The binder covers a surface where a run of β-strand lies beside a helix and its neighboring loops, with lysines scattered among nonpolar side chains. This surface belongs to S-adenosylmethionine decarboxylase proenzyme from the Patescibacteria group, and the binder is an antibody Fv.

Target sequence: MTGLSSPTIHHYVALVKLKSLDNSPAFIRKAAQKIIKSLALTVVKKTSHLFYPQGVTLAYILSESHLLIHTWPEFNTVHIDLVICSYRGMSEFESSVKSAFSKGNIVSARIKEVNFEK

Starting Fv: VH: EVQLVESGGGLVQPGGSLRLSCAASGFTLSNAAMNWVRQAPGKGLEWVGEIYSYDGDVTTHYAESVKGRFTISRDDSKNSLYLQMNSLKTEDTAVYYCARNLIVTITNDKPQPSDAPWGQGTTVTVSS VL: DIVMTQTPLSLSVTPGQPASISCKSSQSLLLLDGSSLLNWVLQKPGQSPQRLIYEASNRFSGVPDRFSGSGSGTDFTLKISRVEAEDVGVYYCMQIQSPDTFGQGTKLEIK

The predicted pose of the binder on its target:
């Protein structure tokens, strides 16, 4: 009856506007791999989808939740969604995203932590 | 503090060449997008070109009015930006500014604009 | 290239009176989060340009609160609630998608 605790959820989202977005699946995968490596995440499964006419979605099932990346090339914009049960801070997430998309190519980045507790 | 200092302006004849420099301090130039902007006497601001790094490659873009005549480069070891101007025309007479691009980061709805100053400018005069 | 159009190109204002400058872009500057990539810049006489407003409505640090920006998408306005002598100069709207482009400028003078 005792000894169970609720999972701790760390949920981060970023919306990143770029000067130029390389929307090739290979580039977006490379960006995702940089995030995964910099945050020391373990990938269990990955999948992708190419939308007509142009968006890319990558989904990574992690040992402890997921990473999603969606592109809107017509707006030079990328959305990143990370859910993990082990601690990574907001500043670590921000740094990983900015590094993955090259700081000189970023025009605007909106980054939020999603909290459910009251 | 972030500072940009332009130099290399002067008087040159039509058809001549000139190289402008922009020395940056307080930030790493290769981590930023940089612009050259000019202002002809009594006229408004005109974008000349940009340089930034993208995944290890250097990317440049130029205004149509200078394309093929002007080249933007940088020397990361000196933290300096350059504008090589060839085949100069009288209409290239202007004050030339270098500027760091603004980046806005919004963390939990709190906006934080980057420090993105303009340099003081250097004057180029093209006349016979 | 995104064309930026300012009106008026010149203003003459009695000190203490308001001023308003319009800027229109040839393409939408709207981001997916509802903000717009439109900046306002002031060039005072004999000085290099200085940034006033970013993302249409946010003042840079040190910019007086009598300056306000508004608008979205393609239509933008800079307002000065009470013009002071130090506000003299040329005001530019500027978009920062590649390549950057400027409006023609609006020269503000004191009557």
């Amino acid at each position: 009856m005792t000894g169970l605790s609720s999972p701790t959820i760390h949920h981060y989202v970023a919306l990143v506007k770029l000067k130029s977005l390389d929307n090739s699946p290979a580039f977006i995968r490379k960006a995702a791999q940089k995030i995964i490596k910099s945050l020391a995440l373990t990938v269990v499964k990955k999948t992708s989808h190419l939308f007509y006419p142009q968006g890319v979605t990558l989904a990574y099932i992690l040992s402890e939740s997921h990473l999603l990346i969606h592109t809107w090339p017509e707006f030079n914009t990328v959305h990143i969604d990370l859910v993990i049960c082990s601690y990574r801070g907001m500043s670590e997430f921000e740094s990983s995203v900015k590094s993955a998309f090259s700081k000189g190519n970023i025009v605007s980045a909106r980054i939020k932590e999603v909290n459910f507790e009251k | 503090e972030v500072q940009l200092v332009e130099s290399g302006g002067g008087l040159v004849q039509p058809g001549g060449s000139l190289r402008l420099s922009c020395a940056a301090s307080g930030f790493t130039l290769s981590n930023a997008a940089m612009n050259w902007v000019r202002q002809a006497p009594g006229k408004g601001l005109e974008w000349v070109g940009e340089i930034y790094s993208y995944d290890g490659d250097v990317t440049t873009h130029y205004a149509e009015s200078v394309k093929g005549r002007f080249t933007i480069s940088r020397d990361d070891s000196k933290n300096s930006l350059y504008l090589q101007m060839n085949s100069l025309k009288t209409e290239d007479t202007a004050v030339y500014y270098c500027a760091r691009n603004l980046i806005v980061t919004i963390t939990n709805d709190k906006p934080q604009p980057s420090d993105a100053p303009w340099g003081q400018g250097t004057t180029v005069t093209v006349s016979s | 290239d995104i064309v930026m159009t300012q009106t008026p190109l010149s203003l003459s204002v009695t000190p203490g009176q308001p001023a308003s400058i319009s800027c229109k872009s040839s393409q939408s500057l709207l981001l997916l989060d509802g903000s717009s990539l439109l900046n306002w810049v002031l060039q005072k006489p004999g000085q290099s340009p200085q940034r006033l407003i970013y993302e249409a409505s946010n003042r840079f640090s040190g910019v007086p609160d009598r300056f306000s920006g508004s608008g979205s998408g393609t239509d933008f306005t800079l307002k000065i609630s009470r013009v002071e002598a130090e506000d003299v100069g040329v005001y530019y709207c500027m978009q920062i998608q590649s390549p950057d482009t400027f409006g023609q400028g609006t020269k503000l003078e004191i009557k």

All structures here are models, and every effect on binding is a prediction from evaluating them, not a measurement. Residues are numbered sequentially along each chain, not by an antibody scheme.

At the start, CDR-H3 pairs its backbone with target strand residues V107, A109 and I111. CDR-H2 lies near target S102 and N105, while the light chain covers target K17 and R110. Each step mutates the template, meaning the best design so far, and is compared with it.

## Step 1: heavy-chain L102W

With heavy-chain L102W in CDR-H3, computed binding goes up. Leucine and tryptophan both only graze target V107, so direct contact does not explain the gain. The effect may be indirect, since light-chain D33 and E55 each gain a salt bridge to target K17. This variant becomes the template.

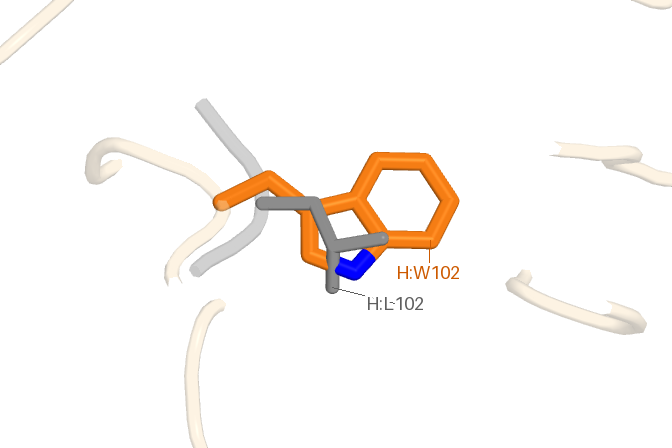
Heavy-chain L102W, with the old side chain gray and the new one orange; target residues, blue in close-ups, are too distant to appear here. Dashes in these pictures mark polar contacts in a single prediction; some don't hold up in repeat predictions, and the text doesn't count them.

## Step 2: heavy-chain T107D

Heavy-chain T107D in CDR-H3 sends computed binding sharply down. Aspartate rests against target M90 as threonine does, but heavy-chain V104 loses its contact with target S108. A charged group is probably costly beside the nonpolar methionine. The template keeps threonine.

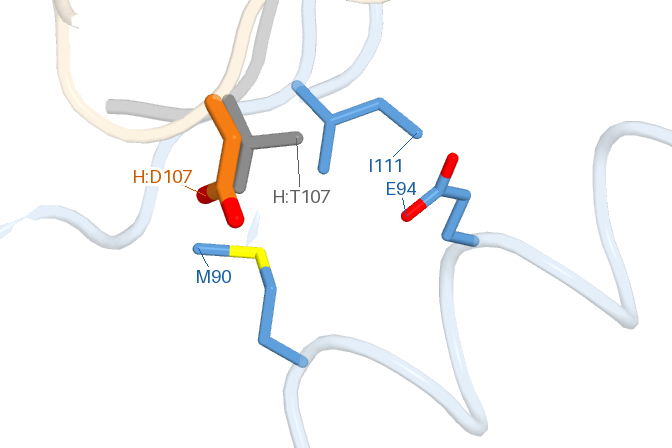
Heavy-chain T107D with target M90, E94 and I111.

## Step 3: light-chain S35G + I96L

Light-chain S35G + I96L leaves computed binding essentially unchanged. In CDR-L1, glycine gives up the serine's hydrogen bond to target K17, while in CDR-L3, leucine meets target V107 as isoleucine does. Either both mutations matter little or their effects cancel. Neither is carried forward.

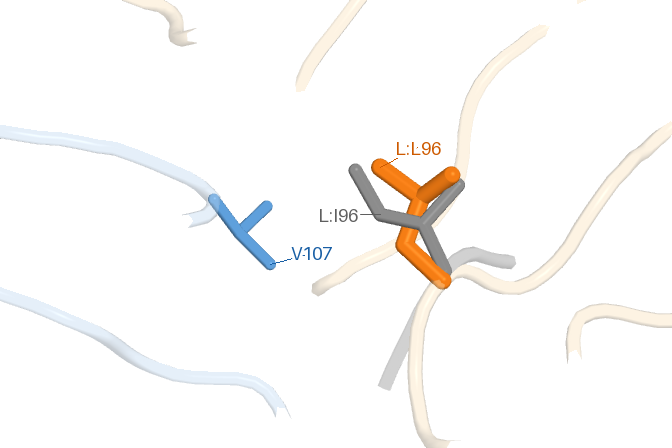
Light-chain I96L with target V107.

## Step 4: heavy-chain V104M

Computed binding goes far down with heavy-chain V104M. This CDR-H3 valine touches target S108 and makes backbone hydrogen bonds to target V107 and A109. With methionine, only the bond to A109 survives, and the Fv shifts on the target. A short, β-branched side chain appears to suit the strand pairing better than a long, flexible one, and valine stays.

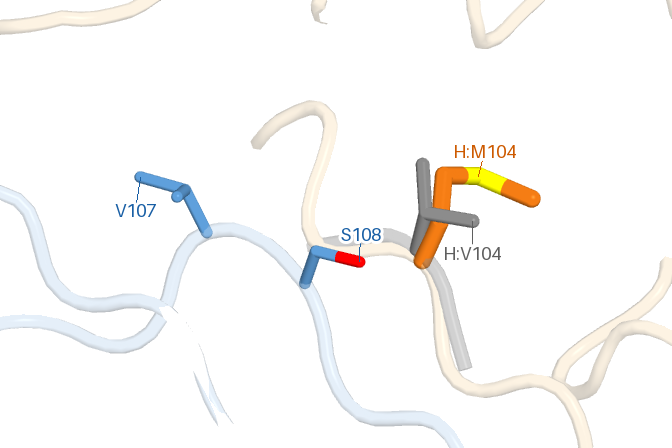
Heavy-chain V104M with target V107 and S108.

## Step 5: heavy-chain T105K

At the next position, heavy-chain T105K drives computed binding steeply down. Threonine hydrogen-bonds to target K98, so a lysine here would plausibly trade that bond for repulsion between positive charges. The variant cannot be placed reliably on the target, however, so its contacts are unknown. It is set aside.

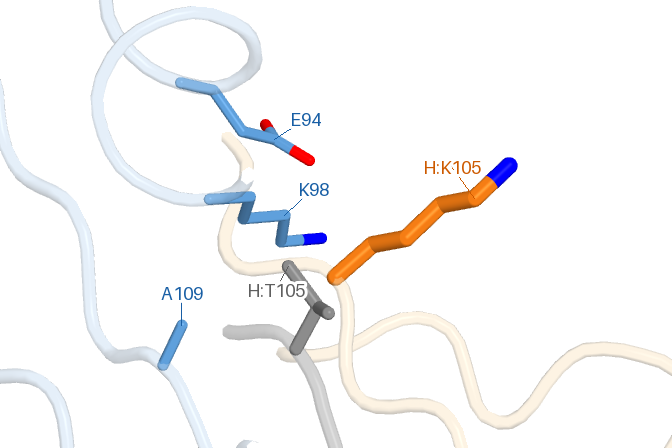
Heavy-chain T105K laid onto the template's pose, with target E94, K98 and A109.

## Step 6: light-chain E55D

After light-chain E55D in CDR-L2, computed binding goes down. Glutamate forms salt bridges to target K17 and R110 and a hydrogen bond to target S108. Aspartate retains only R110, and light-chain D33 also loses its bridge to target K17. Because the charge is the same, the shorter reach is the likely cause. Glutamate stays.

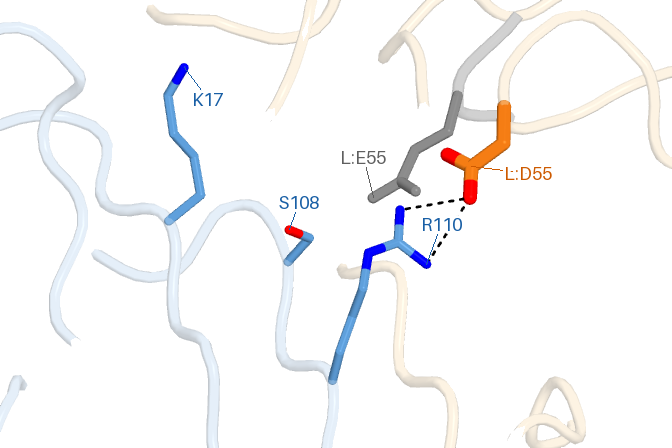
Light-chain E55D with target K17, S108 and R110.

## Step 7: light-chain L37I

Light-chain L37I in CDR-L1 brings computed binding down. Both isomers lie against target V107, but with isoleucine, light-chain D33 and E55 lose their salt bridges to target K17. Branching closer to the backbone may disturb these neighbors, and the template retains leucine.

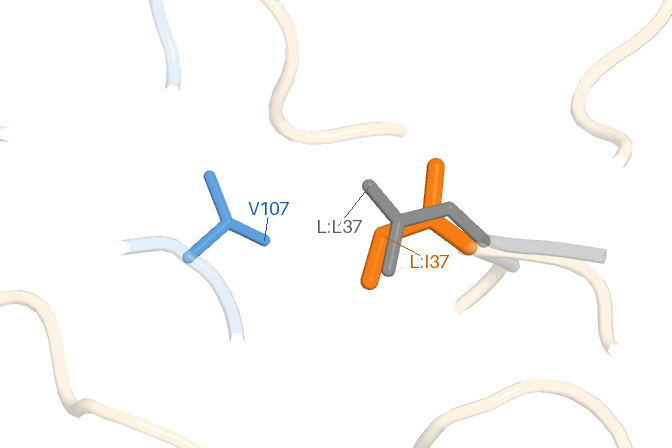
Light-chain L37I with target V107.

## Step 8: heavy-chain N101R

Computed binding goes up with heavy-chain N101R in CDR-H3. Arginine preserves the asparagine's hydrogen bond to target N105 and adds one to the backbone of target I106. Heavy-chain Y52 also gains a bond to that backbone and settles against target S102 and I106. These gains seem to outweigh a few losses elsewhere and the approach of a positive charge to target K19. The mutation joins the template.

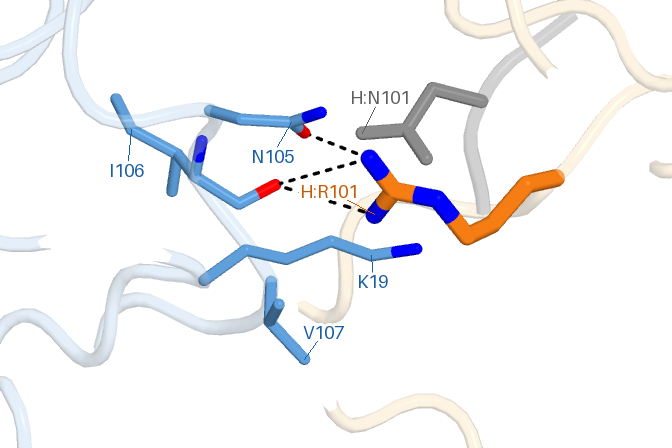
Heavy-chain N101R with target K19, N105, I106 and V107.

## Step 9: heavy-chain Q112R

With heavy-chain Q112R, also in CDR-H3, computed binding goes down by a wide margin. The hydrogen bond to target E94 becomes a salt bridge, but the arginine also sits near the positive target K98, and heavy-chain Y52 loses its contacts with target S102 and I106. The new salt bridge apparently cannot repay these costs, so glutamine remains.

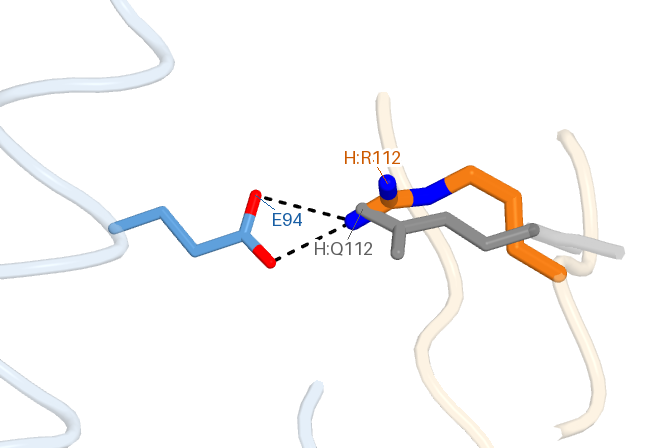
Heavy-chain Q112R with target E94.

## Step 10: heavy-chain D109N

Heavy-chain D109N in CDR-H3 takes computed binding far down. The salt bridge to target K112 is reduced to a hydrogen bond, and heavy-chain Y52 again parts from target S102 and I106. Aspartate and asparagine are nearly the same shape, which points to charge as the important property. The template is unchanged.

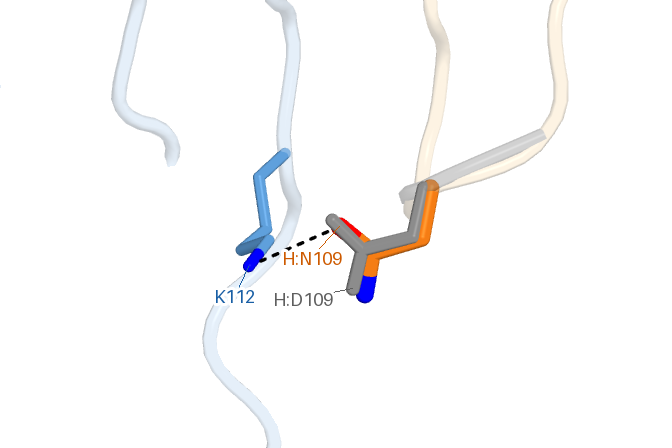
Heavy-chain D109N with target K112.

## Step 11: heavy-chain I106V + D109N

For heavy-chain I106V + D109N, computed binding goes sharply down. Valine keeps the isoleucine's backbone bonds to target A109 and I111 and its contact with target R110, while asparagine again forfeits the salt bridge to target K112. D109N alone causes a large drop, so the pair says little about valine. Neither mutation is kept.

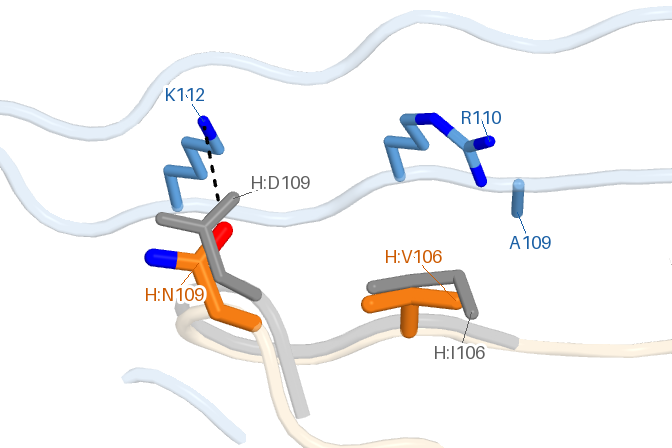
Heavy-chain I106V + D109N with target A109, R110 and K112.

## Step 12: heavy-chain W102L

When heavy-chain W102L restores the starting leucine, computed binding goes down, in agreement with step 1. Either residue makes only glancing contact with target V107. Elsewhere, heavy-chain Y52 loses its hydrogen bond to target I106, and heavy-chain D57 no longer rests on target S102. Tryptophan may help position the surrounding loops, and it stays.

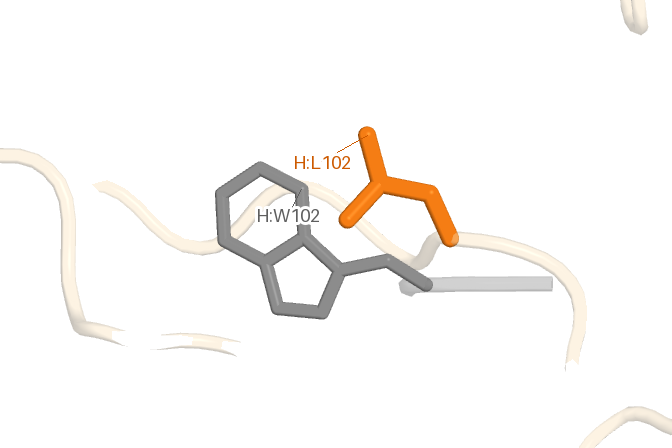
Heavy-chain W102L, with no target residue near enough to be drawn.

## Step 13: heavy-chain Y52R

Computed binding goes steeply down with heavy-chain Y52R in CDR-H2. Tyrosine lies across target S102, N105 and I106 and hydrogen-bonds to the backbone of the last. A flexible, charged arginine is probably a poor substitute for that ring, although the variant's model is too uncertain to show its contacts. Tyrosine is retained.

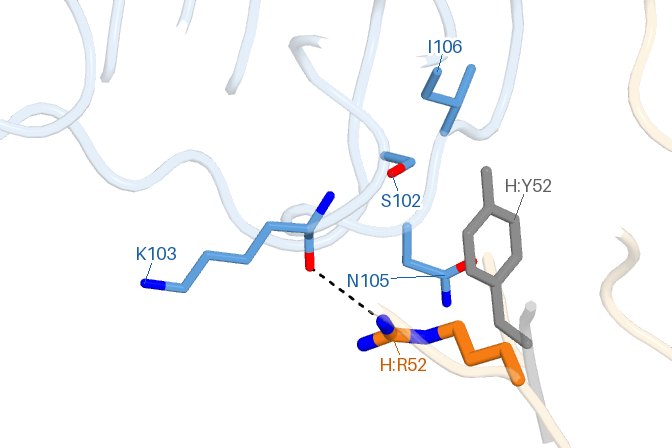
Heavy-chain Y52R with target S102, K103, N105 and I106.

## Step 14: heavy-chain T107I + light-chain L31Q

Together, heavy-chain T107I + light-chain L31Q move computed binding up. Each position keeps its partner, target M90 and K17 respectively, and K17 gains a salt bridge from light-chain D33 and a hydrogen bond from light-chain S35. Isoleucine plausibly suits the nonpolar methionine, and glutamine the polar surroundings of the lysine, but neither is tested alone. Both enter the template.

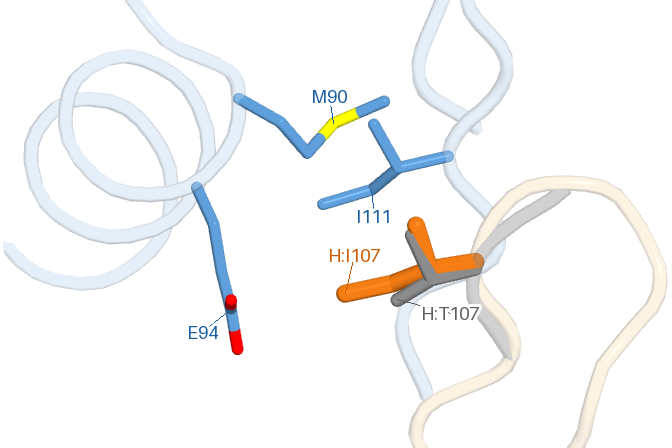
Heavy-chain T107I with target M90, E94 and I111.

## Step 15: heavy-chain I107F + light-chain S98Y

With heavy-chain I107F + light-chain S98Y, computed binding goes down. Phenylalanine touches target E94 and I111 as well as M90. In CDR-L3, where serine scarcely reaches target K19, tyrosine lies against it and hydrogen-bonds to target N105. Light-chain D33, however, loses its salt bridge to target K17. The added bulk may unsettle the interface, though neither mutation can be singled out, and both are dropped.

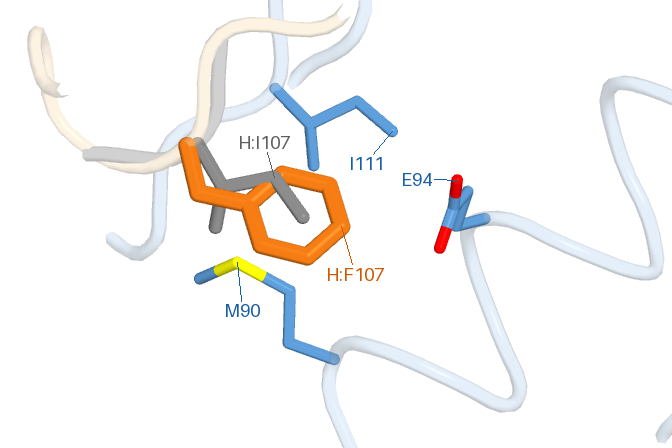
Heavy-chain I107F with target M90, E94 and I111.

## Step 16: heavy-chain I107K

Heavy-chain I107K pushes computed binding far down. Lysine keeps the contact with target M90 and even forms a salt bridge to target E94, while the backbone of light-chain I96 loses a hydrogen bond to target K19. Taken with step 2, this suggests that the site beside M90 disfavors either charge. Isoleucine stays.

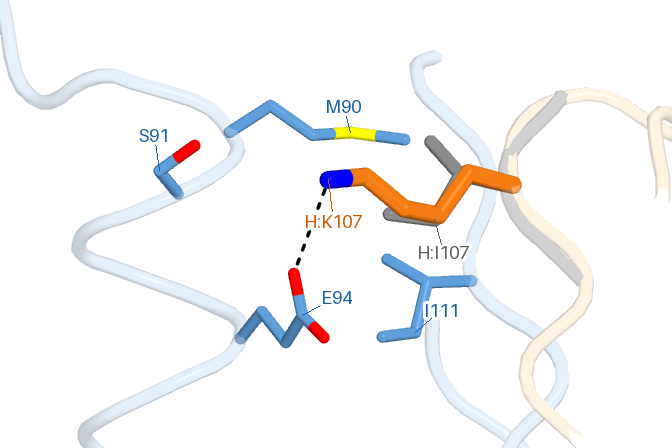
Heavy-chain I107K with target M90, S91, E94 and I111.

## What the target asks of a binder

The best design is the template from step 14, carrying heavy-chain N101R + L102W + T107I and light-chain L31Q. Its computed binding is far above that of the start, and its interface is modelled with confidence.

Final Fv: VH: EVQLVESGGGLVQPGGSLRLSCAASGFTLSNAAMNWVRQAPGKGLEWVGEIYSYDGDVTTHYAESVKGRFTISRDDSKNSLYLQMNSLKTEDTAVYYCARRWIVTIINDKPQPSDAPWGQGTTVTVSS VL: DIVMTQTPLSLSVTPGQPASISCKSSQSLLQLDGSSLLNWVLQKPGQSPQRLIYEASNRFSGVPDRFSGSGSGTDFTLKISRVEAEDVGVYYCMQIQSPDTFGQGTKLEIK

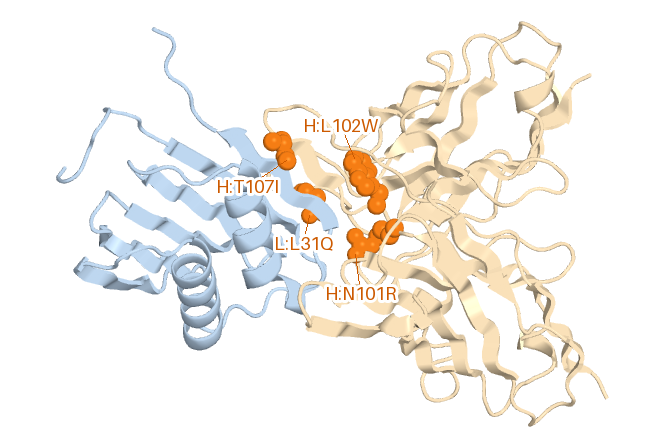
The final complex, with the target pale blue, the binder pale orange and the side chains that differ from the start as orange spheres.

The predictions favor a CDR-H3 that pairs with the target strand from V107 to I111, with compact valine at heavy-chain 104, hydrogen-bonding threonine at 105, and an uncharged, moderately sized residue such as isoleucine at 107. Around target N105 and I106, they favor the ring of heavy-chain Y52 and the long reach of heavy-chain R101. Heavy-chain W102 is preferred to leucine despite its minimal contact.

The target's positive charges are best met by well-placed acids: heavy-chain D109 for target K112, and light-chain D33 and the longer E55 for target K17 and R110, with leucine at light-chain 37 alongside. The changes to avoid are neutralizing or shortening these acids, lengthening heavy-chain V104, placing a charge beside target M90, and bringing a positive side chain near target K98. An added contact or salt bridge does not by itself raise predicted binding, so each mutation must be judged across the whole interface.